# Nanobody variants against a heavy-metal-associated domain-containing protein

The target was a heavy-metal-associated domain-containing protein from Aquimarina.

Target sequence: MKNVIRIIILLILFSCNHIKKEKRVLIQKKGDAVMVVNIPKAACKKCQRIIEEGLQNESGVQQSILDLHTKRLSVVYTPEETSSEILGTTIEKLAKQIPCK

Starting nanobody, numbered sequentially along the chain: QLQLVETGGGLVKPGGSLRLSCVVSGFSLTDYHMAWVRQAPGKELEWVSSINADLGLMYYEDSVKGRFTISTDNAKNTLYLQMSSLKPEDTAVYYCARSRHFSYSNLEEFDHWGQGTQVTVSS

Here is the predicted structure of the unmutated complex.
């Protein structure tokens, strides 16, 4: 019984230490552009999903990664299909929907 | 009676730091996009950084990313640009500007400007 409790405590500690690092890497094809926006209020996975999924619906967006450690959103896009001005407007609309304040 | 007043410019050696301030009166910073725009000698105006203070969103031009930080103190109605790792090519007059929309290159979106503050990065 004591050994099982100690193992459970160790597993809980490992689980807390295993999350939080962003491992996805931006992939920029030739001809694509990257836009970067700092969003200090984006502190949670729900904020990440709202912004990333909303951007994925936008025409011309190839990839979006919101890094929860740095609070940096990176958007890879095709300049022939969209622009940083259009994406900036979309990002601001999505930022109004995030629950993190 | 709208005013934007820049301060904090000066002479600094390469690798140095400066903090620019822009005190705004006649409107609230949170109602507009605020920007820093610069003009190097003999060059056109170049957008540097913008902030939407209401949403907490910050935008940077590629050459200053990681070196410059835009921020606001909304209680003082003041916009800041913290510049570090300064290079000779950062030499310019730096303007504080107001816009209703985020814009990189369309100067028509900036409807009010400060007088500018000179930043000189030289050995």
């Amino acid at each position: 019984m004591k050994n099982v409790i100690r193992i459970i405590i160790l597993l809980i500690l490992f689980s807390c230490n295993h999350i939080k690092k962003e491992k996805r890497v931006l992939i920029q094809k030739k001809g694509d552009a990257v836009m970067v926006v700092n969003i200090p209020k984006a502190a949670c996975k729900k904020c990440q999903r709202i912004i990333e999924e909303g951007l994925q619906n936008e025409s011309g967006v190839q990839q979006s990664i919101l890094d929860l450690h740095t609070k940096r959103l990176s958007v890879v896009y095709t300049p022939e299909e969209t622009s940083s001005e259009i994406l900036g407007t979309t990002i601001e609309k999505l930022a109004k929907q995030i629950p993190c304040k | 009676q709208l005013q934007l007043v820049e301060t904090g410019g000066g002479l600094v050696k390469p690798g140095g730091s400066l903090r620019l301030s822009c005190v705004v009166s006649g409107f609230s910073l949170t109602d507009y996009h605020m920007a820093w725009v610069r003009q190097a000698p003999g060059k056109e105006l170049e957008w540097v950084s913008s902030i939407n203070a209401d949403l907490g969103l910050m935008y940077y031009e590629d050459s200053v990313k990681g070196r410059f930080t835009i921020s606001t103190d909304n209680a003082k109605n003041t916009l800041y640009l913290q510049m570090s790792s300064l290079k000779p090519e950062d030499t310019a007059v730096y303007y504080c500007a107001r816009s209703r929309h985020f814009s990189y290159s369309n100067l028509e979106e900036f409807d009010h400007w400060g007088q500018g503050t000179q930043v000189t990065v030289s050995s």

All structures and effects reported here were computed by modelling the complex, and none was measured.

## CDR1 and CDR2 around target Glu92

The first variant, N52E, altered CDR2 of the binder, where Asn52 lay against target Glu92 and hydrogen-bonded to it. Predicted affinity decreased relative to the starting design, which remained the reference. No reliable binding mode emerged, but a carboxylate at this position would probably be repelled by the target's glutamate.

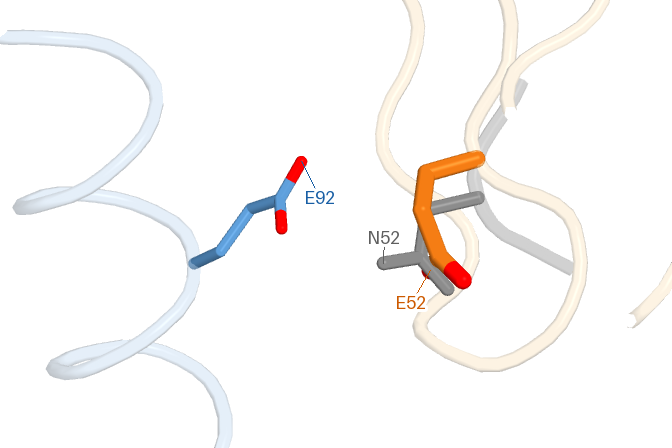
N52E beside target Glu92, with the old side chain in gray, the new one in orange and target residues in blue. Dashes in these pictures mark polar contacts in a single prediction; some don't hold up in repeat predictions, and the text doesn't count them.

In CDR1, H33F replaced a histidine that also hydrogen-bonded to target Glu92. This variant was predicted to bind much more weakly and could not be placed on the target with confidence. Phenylalanine keeps a ring but cannot donate a hydrogen bond, so it may have left the glutamate shielded from water without a partner.

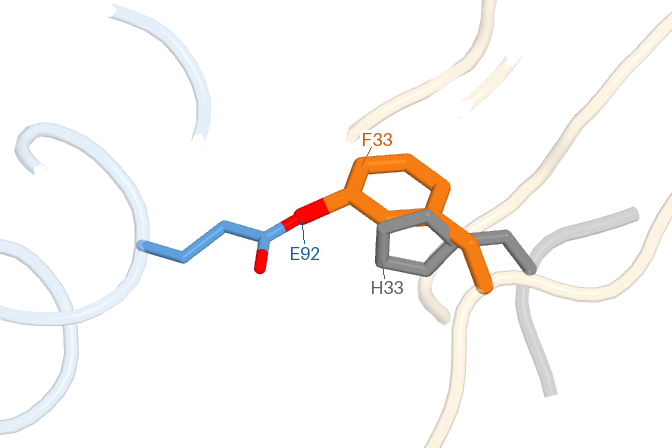
H33F shown with target Glu92.

N52Q lengthened the binder's Asn52, the amide touching target Glu92, by one methylene. The mutation was predicted to be harmful, and its contacts were uncertain. Because glutamine is neutral, charge alone could not explain both results at this position; the extra length shared by glutamate and glutamine may have fitted poorly.

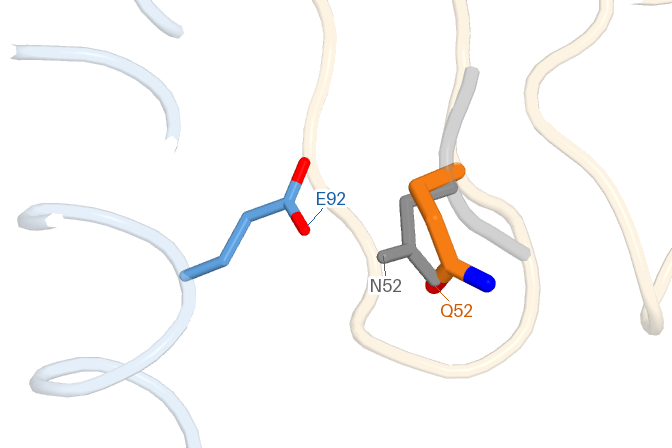
N52Q next to target Glu92.

L55Y put an aromatic ring in place of a CDR2 leucine that rested on Glu92 and Lys96 of the target helix. Weaker binding was predicted. The complex was poorly defined, although a rigid ring might be harder than leucine to settle against the aliphatic stems of these charged residues.

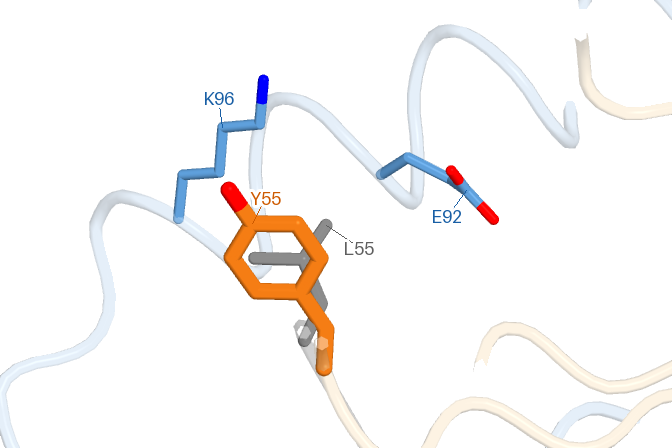
L55Y with target Glu92 and Lys96.

H33Y exchanged the binder histidine bonded to target Glu92 for tyrosine. Predicted affinity increased, and this variant became the reference. Tyr33 both hydrogen-bonded to the glutamate and packed against it, and the contrast with phenylalanine suggested that the hydroxyl mattered. CDR2 contacts also shifted: binder Asp54 gained a backbone hydrogen bond to target Lys41, and binder Leu57 met target Val37 and Ile91 while leaving Ala95. The binder's Asn52 and Tyr59 lost their hydrogen bonds to target Glu92.

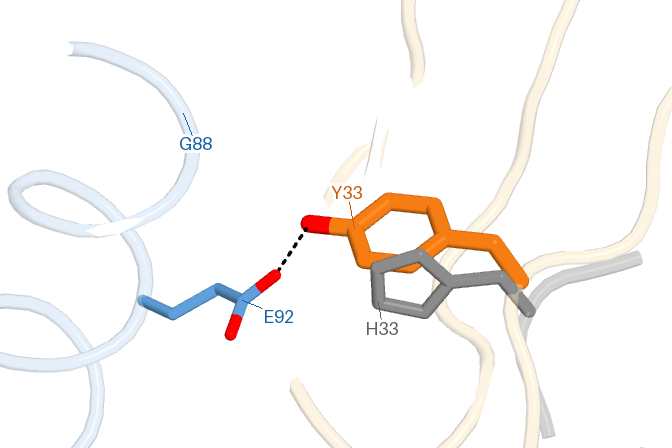
H33Y with target Gly88 and Glu92.

## CDR2 and CDR3 along the target strand and helix

M58H changed a CDR2 methionine whose backbone hydrogen-bonded to that of target Asn38 and whose side chain lay on target Pro40. Against the H33Y reference, predicted affinity fell sharply. The model gave no dependable arrangement, but a polar imidazole was plausibly a poor partner for the nonpolar proline ring.

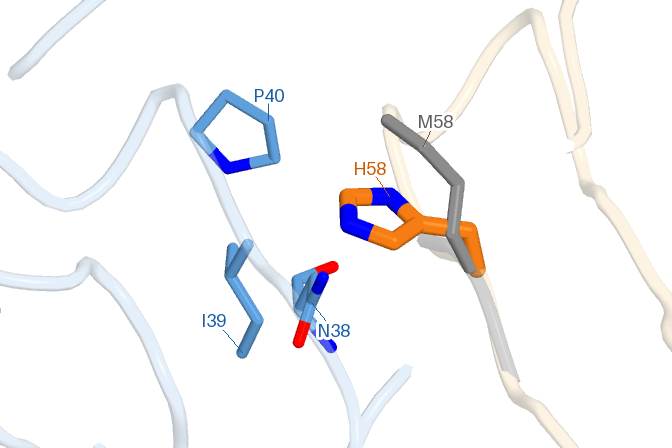
M58H laid onto the earlier design's pose, with target Asn38, Ile39 and Pro40.

In CDR3, Phe102 touched Met35 on the target strand and Ser84 on the target helix. Its mutation to isoleucine, F102I, was predicted to be very harmful, and no new contacts could be assigned. Hydrophobicity alone was apparently insufficient, perhaps because a shorter, branched side chain could not span both elements as the ring did.

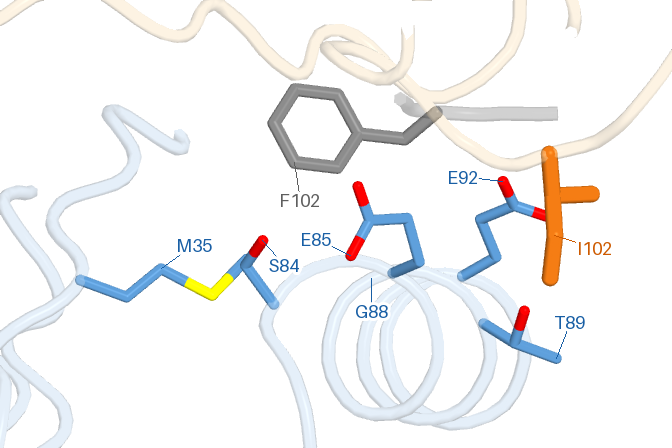
F102I superimposed on the earlier design's pose, with target residues including Met35, Ser84 and Gly88.

M58A cut the binder side chain beside target Asn38 and Pro40 down to a methyl group. Much weaker binding was predicted, with no trustworthy placement of the nanobody. Alanine can still form backbone hydrogen bonds, so the loss probably reflected missing side-chain contact with the proline.

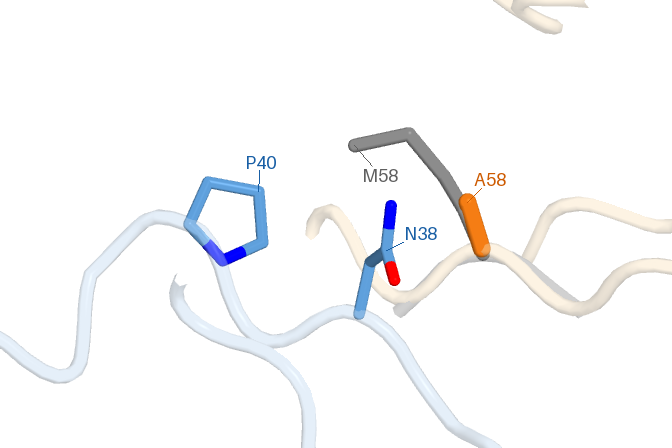
M58A with target Asn38 and Pro40.

F102D substituted a short acid for the binder ring that contacted target Met35 and Ser84. Predicted affinity decreased steeply. The binding geometry was unresolved; a likely explanation was that aspartate removed a broad nonpolar surface while bringing negative charge toward a helix bearing target Glu85 and Glu92.

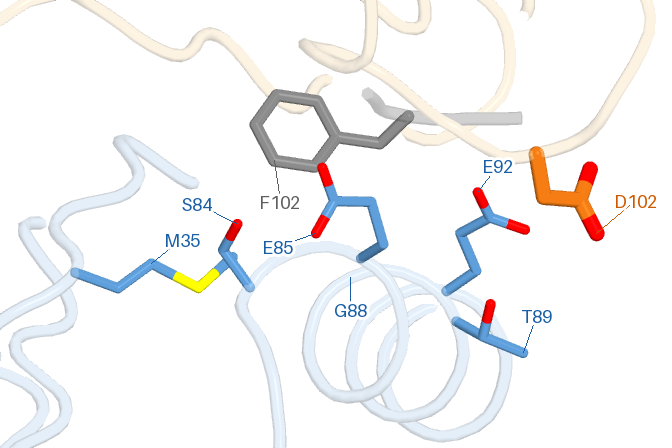
F102D laid onto the earlier design's pose, with target residues including Met35, Ser84, Glu85 and Glu92.

G56D added a side chain to a CDR2 glycine that only grazed the target stretch from Asn38 to Lys41. The mutation was predicted to be strongly harmful. No convincing complex was obtained, and the glycine's faint contacts did not explain so large an effect. The loop may have needed glycine's backbone freedom, or lacked room for aspartate.

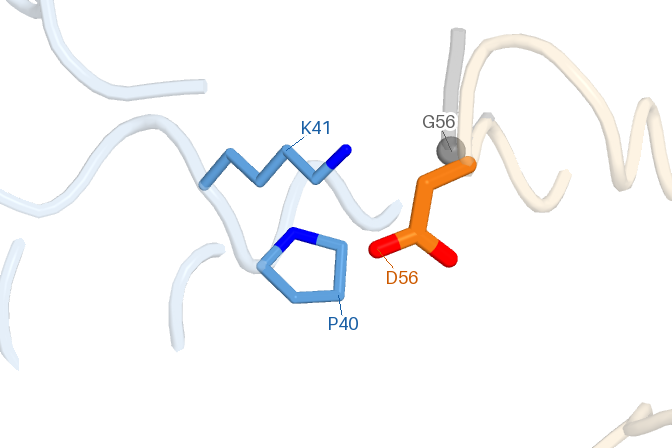
G56D near target Pro40 and Lys41.

M58L placed leucine at the binder position that paired with the backbone of target Asn38 and covered Pro40. The variant was predicted to bind much more tightly, making H33Y/M58L the reference. Leu58 kept both interactions, while hydrogen bonds from binder Tyr104 to target Ser84 and from the binder Ser105 backbone to target Glu85 disappeared. The contacts therefore did not explain the gain. Leucine, being less flexible than methionine, may have covered the proline at a smaller entropic cost.

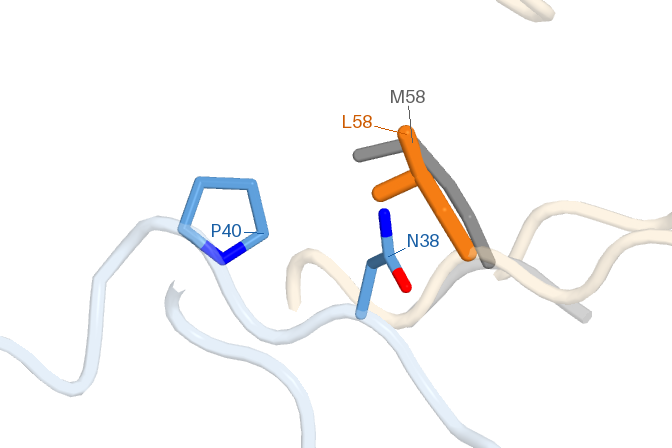
M58L against target Asn38 and Pro40.

L55R introduced a positive charge where the binder's leucine leaned on target Glu92 and Lys96. A large drop in predicted affinity followed, and the nanobody's position became uncertain. Any attraction to the glutamate may have been outweighed by repulsion from target Lys93 and Lys96. Together with L55Y, this suggested a preference for a compact aliphatic residue despite the charged surroundings.

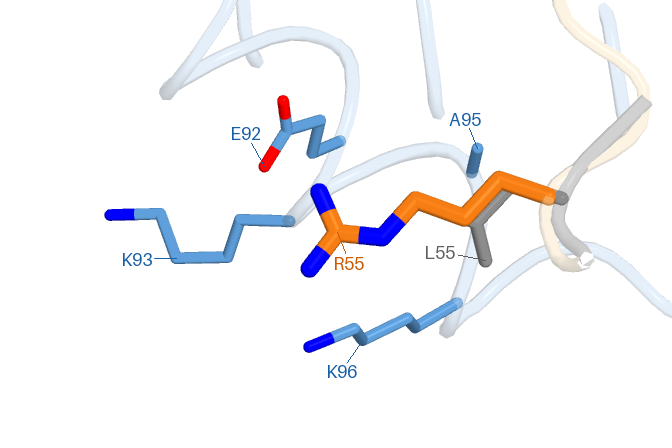
L55R overlaid on the earlier design's pose, with target Glu92, Lys93, Ala95 and Lys96.

## The target helix from Ser84 to Ala95 and the adjoining strand

Y104N replaced a CDR3 tyrosine that rested against target Ser84. The mutation was predicted to be helpful and was carried forward, giving the reference H33Y/M58L/Y104N. Asn104 hydrogen-bonded to target Ser84 and made a backbone hydrogen bond to Glu85, suggesting that a small amide suited this polar end of the helix better than a bulky ring. Elsewhere, binder Leu57 regained target Ala95, and both it and binder Tyr33 ceased to pack against target Glu92.

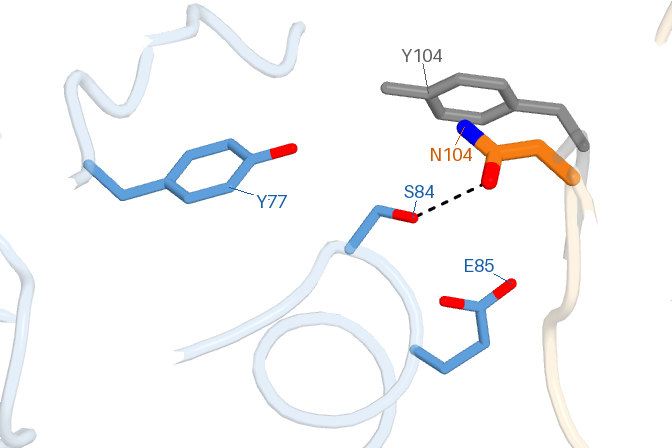
Y104N with target Tyr77, Ser84 and Glu85.

L57T altered the CDR2 leucine seated among target Val37, Ile39, Ile91 and Ala95. Binding was predicted to be far weaker. Thr57 kept only Ile39 from that group, and touched and hydrogen-bonded to target Glu92 instead. Binder Tyr33 and Asn52 gained contacts with that glutamate, as did binder Leu58 with target Asn38. In CDR3, however, Phe102 lost its packing against target Met35 and Ser84, and Ser103 its packing against target Glu85. The added hydrogen bonds apparently could not compensate for the lost nonpolar contact.

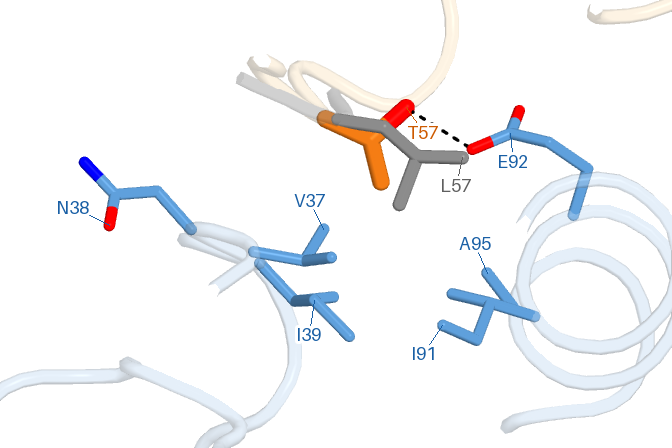
L57T among target Val37, Asn38, Ile39, Ile91, Glu92 and Ala95.

Y33H restored the starting histidine in place of the tyrosine bonded to target Glu92. Predicted affinity decreased. His33 still hydrogen-bonded to the glutamate and also packed against it, while binder Leu57 and Leu58 added packing with target Glu92 and Asn38, respectively. However, the backbone bond between binder Asp54 and target Lys41, which had appeared with H33Y, was lost. Tyrosine may thus have helped partly by influencing how CDR2 sat.

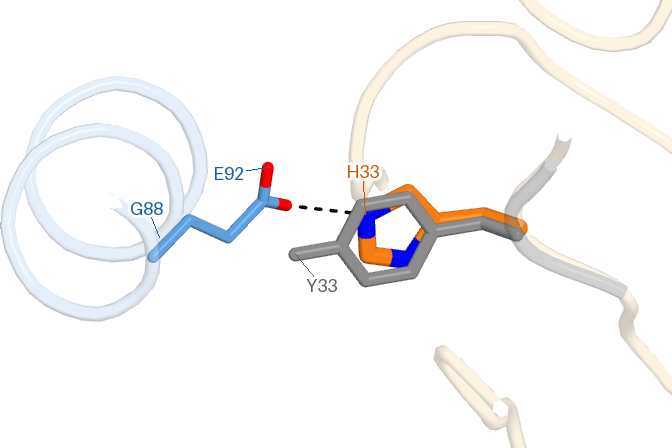
Y33H beside target Gly88 and Glu92.

F102G removed the binder ring that, in this reference, contacted target Met35, Ser84 and Gly88. The change was predicted to be severely harmful. Gly102 made no consistent contact, and the binder's Leu57 and Tyr59 lost target Ala95 and Met35, respectively. Binder Ser103 also lost its hydrogen bond to target Glu85, although binder Tyr33 and Leu57 gained packing against target Glu92. These scattered changes suggested that the ring helped to position the wider interface.

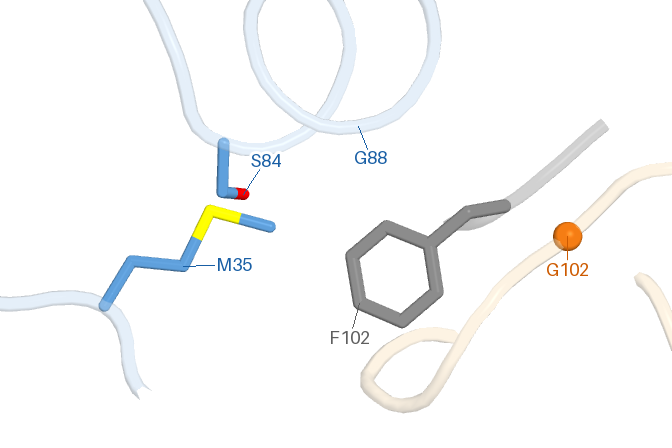
F102G with target Met35, Ser84 and Gly88.

S105G deleted the side chain of a CDR3 serine that held target Glu85 through both backbone and side-chain hydrogen bonds. The variant was predicted to bind more weakly. Gly105 scarcely reached the glutamate, and binder Ser103 lost its hold on it too, while binder Tyr33 and Leu57 settled against target Glu92 and the leucine left target Ala95. Losing the hydroxyl and gaining flexibility probably loosened this part of the loop.

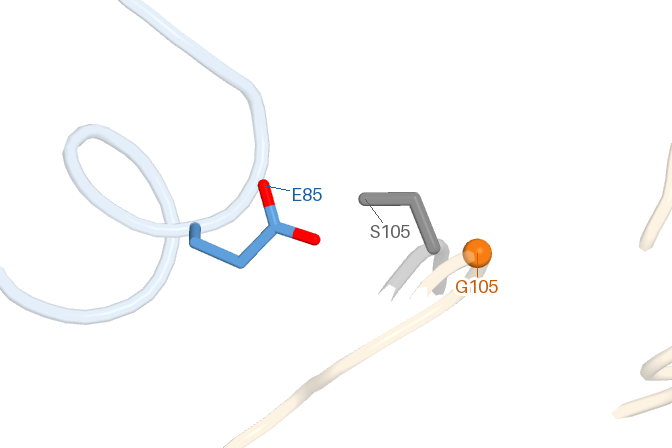
S105G next to target Glu85.

L57I moved the branch point of the binder side chain lodged among target Val37, Ile39, Ile91 and Ala95. Predicted affinity decreased greatly, and the model did not settle on a reliable complex. Isoleucine matches leucine in size and hydrophobicity but, like threonine, branches next to the backbone, so both results pointed to a need for leucine's shape.

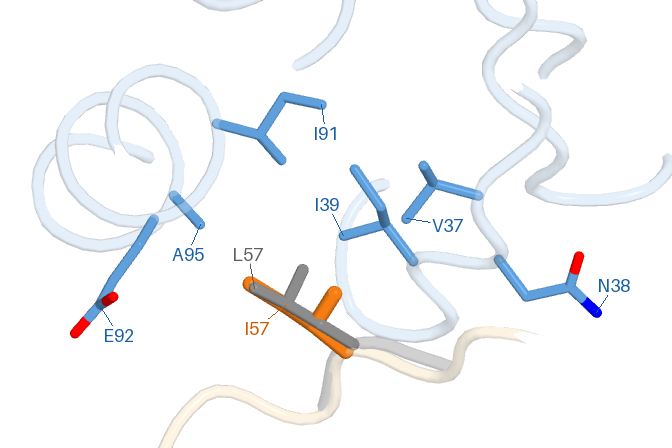
L57I among target Val37, Asn38, Ile39, Ile91, Glu92 and Ala95.

L58I made the same exchange at the binder leucine that paired with the target Asn38 backbone and lay on Pro40. It was predicted to be harmless, with about the same modelled affinity, and the reference kept leucine. Ile58 preserved the backbone pairing and traded the proline contact for packing and further backbone hydrogen bonding with target Asn38, changes that may have offset each other.

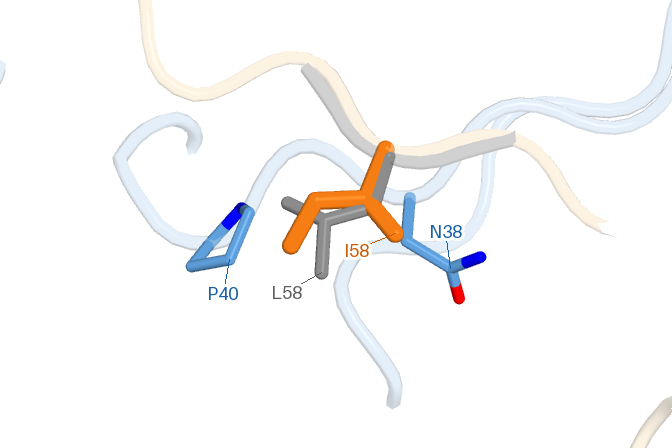
L58I with target Asn38 and Pro40.

## The interface as a whole

The best design was H33Y/M58L/Y104N, which was predicted to bind much more tightly than the starting nanobody and had a confidently modelled interface.

Final sequence: QLQLVETGGGLVKPGGSLRLSCVVSGFSLTDYYMAWVRQAPGKELEWVSSINADLGLLYYEDSVKGRFTISTDNAKNTLYLQMSSLKPEDTAVYYCARSRHFSNSNLEEFDHWGQGTQVTVSS

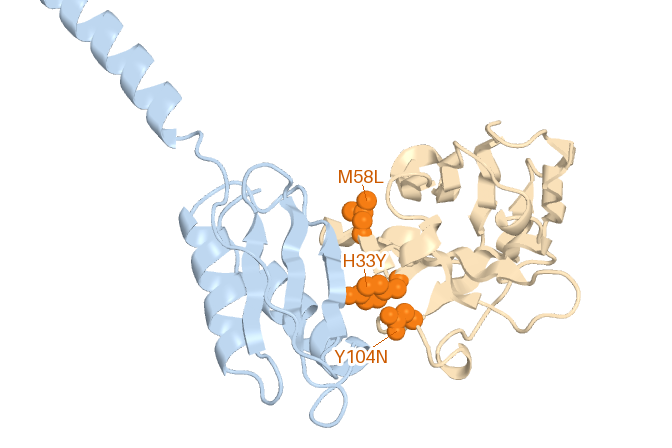
The final complex, with the target in pale blue, the binder in pale orange and the side chains that differ from the start as orange spheres.

The predictions favored a binder that covered the target's strand and helix with closely fitting nonpolar side chains. Binder position 57 called for leucine against target Val37, Ile39, Ile91 and Ala95, and position 102 for phenylalanine across target Met35, Ser84 and Gly88. Position 58 did best with leucine or isoleucine, its backbone paired with target Asn38, and position 55 with leucine along target Glu92, Ala95 and Lys96. Binder Tyr59, on target Met35 and Val37, and binder Asp54, bonded to target Lys41, also took part but were not varied.

Around this core, the predictions favored neutral hydrogen-bonding residues on the binder: tyrosine at 33 for target Glu92, asparagine at 104 for target Ser84 and Glu85, and serine at 105, alongside the untested Ser103, for target Glu85. They disfavored acids at binder positions 52, 56 and 102, a longer amide at 52, a ring without a donor at 33, and tyrosine or arginine at 55. They also weighed against alanine or histidine at 58, glycine at 102 or 105, and branching next to the backbone at 57 or 102, even when hydrophobicity was preserved.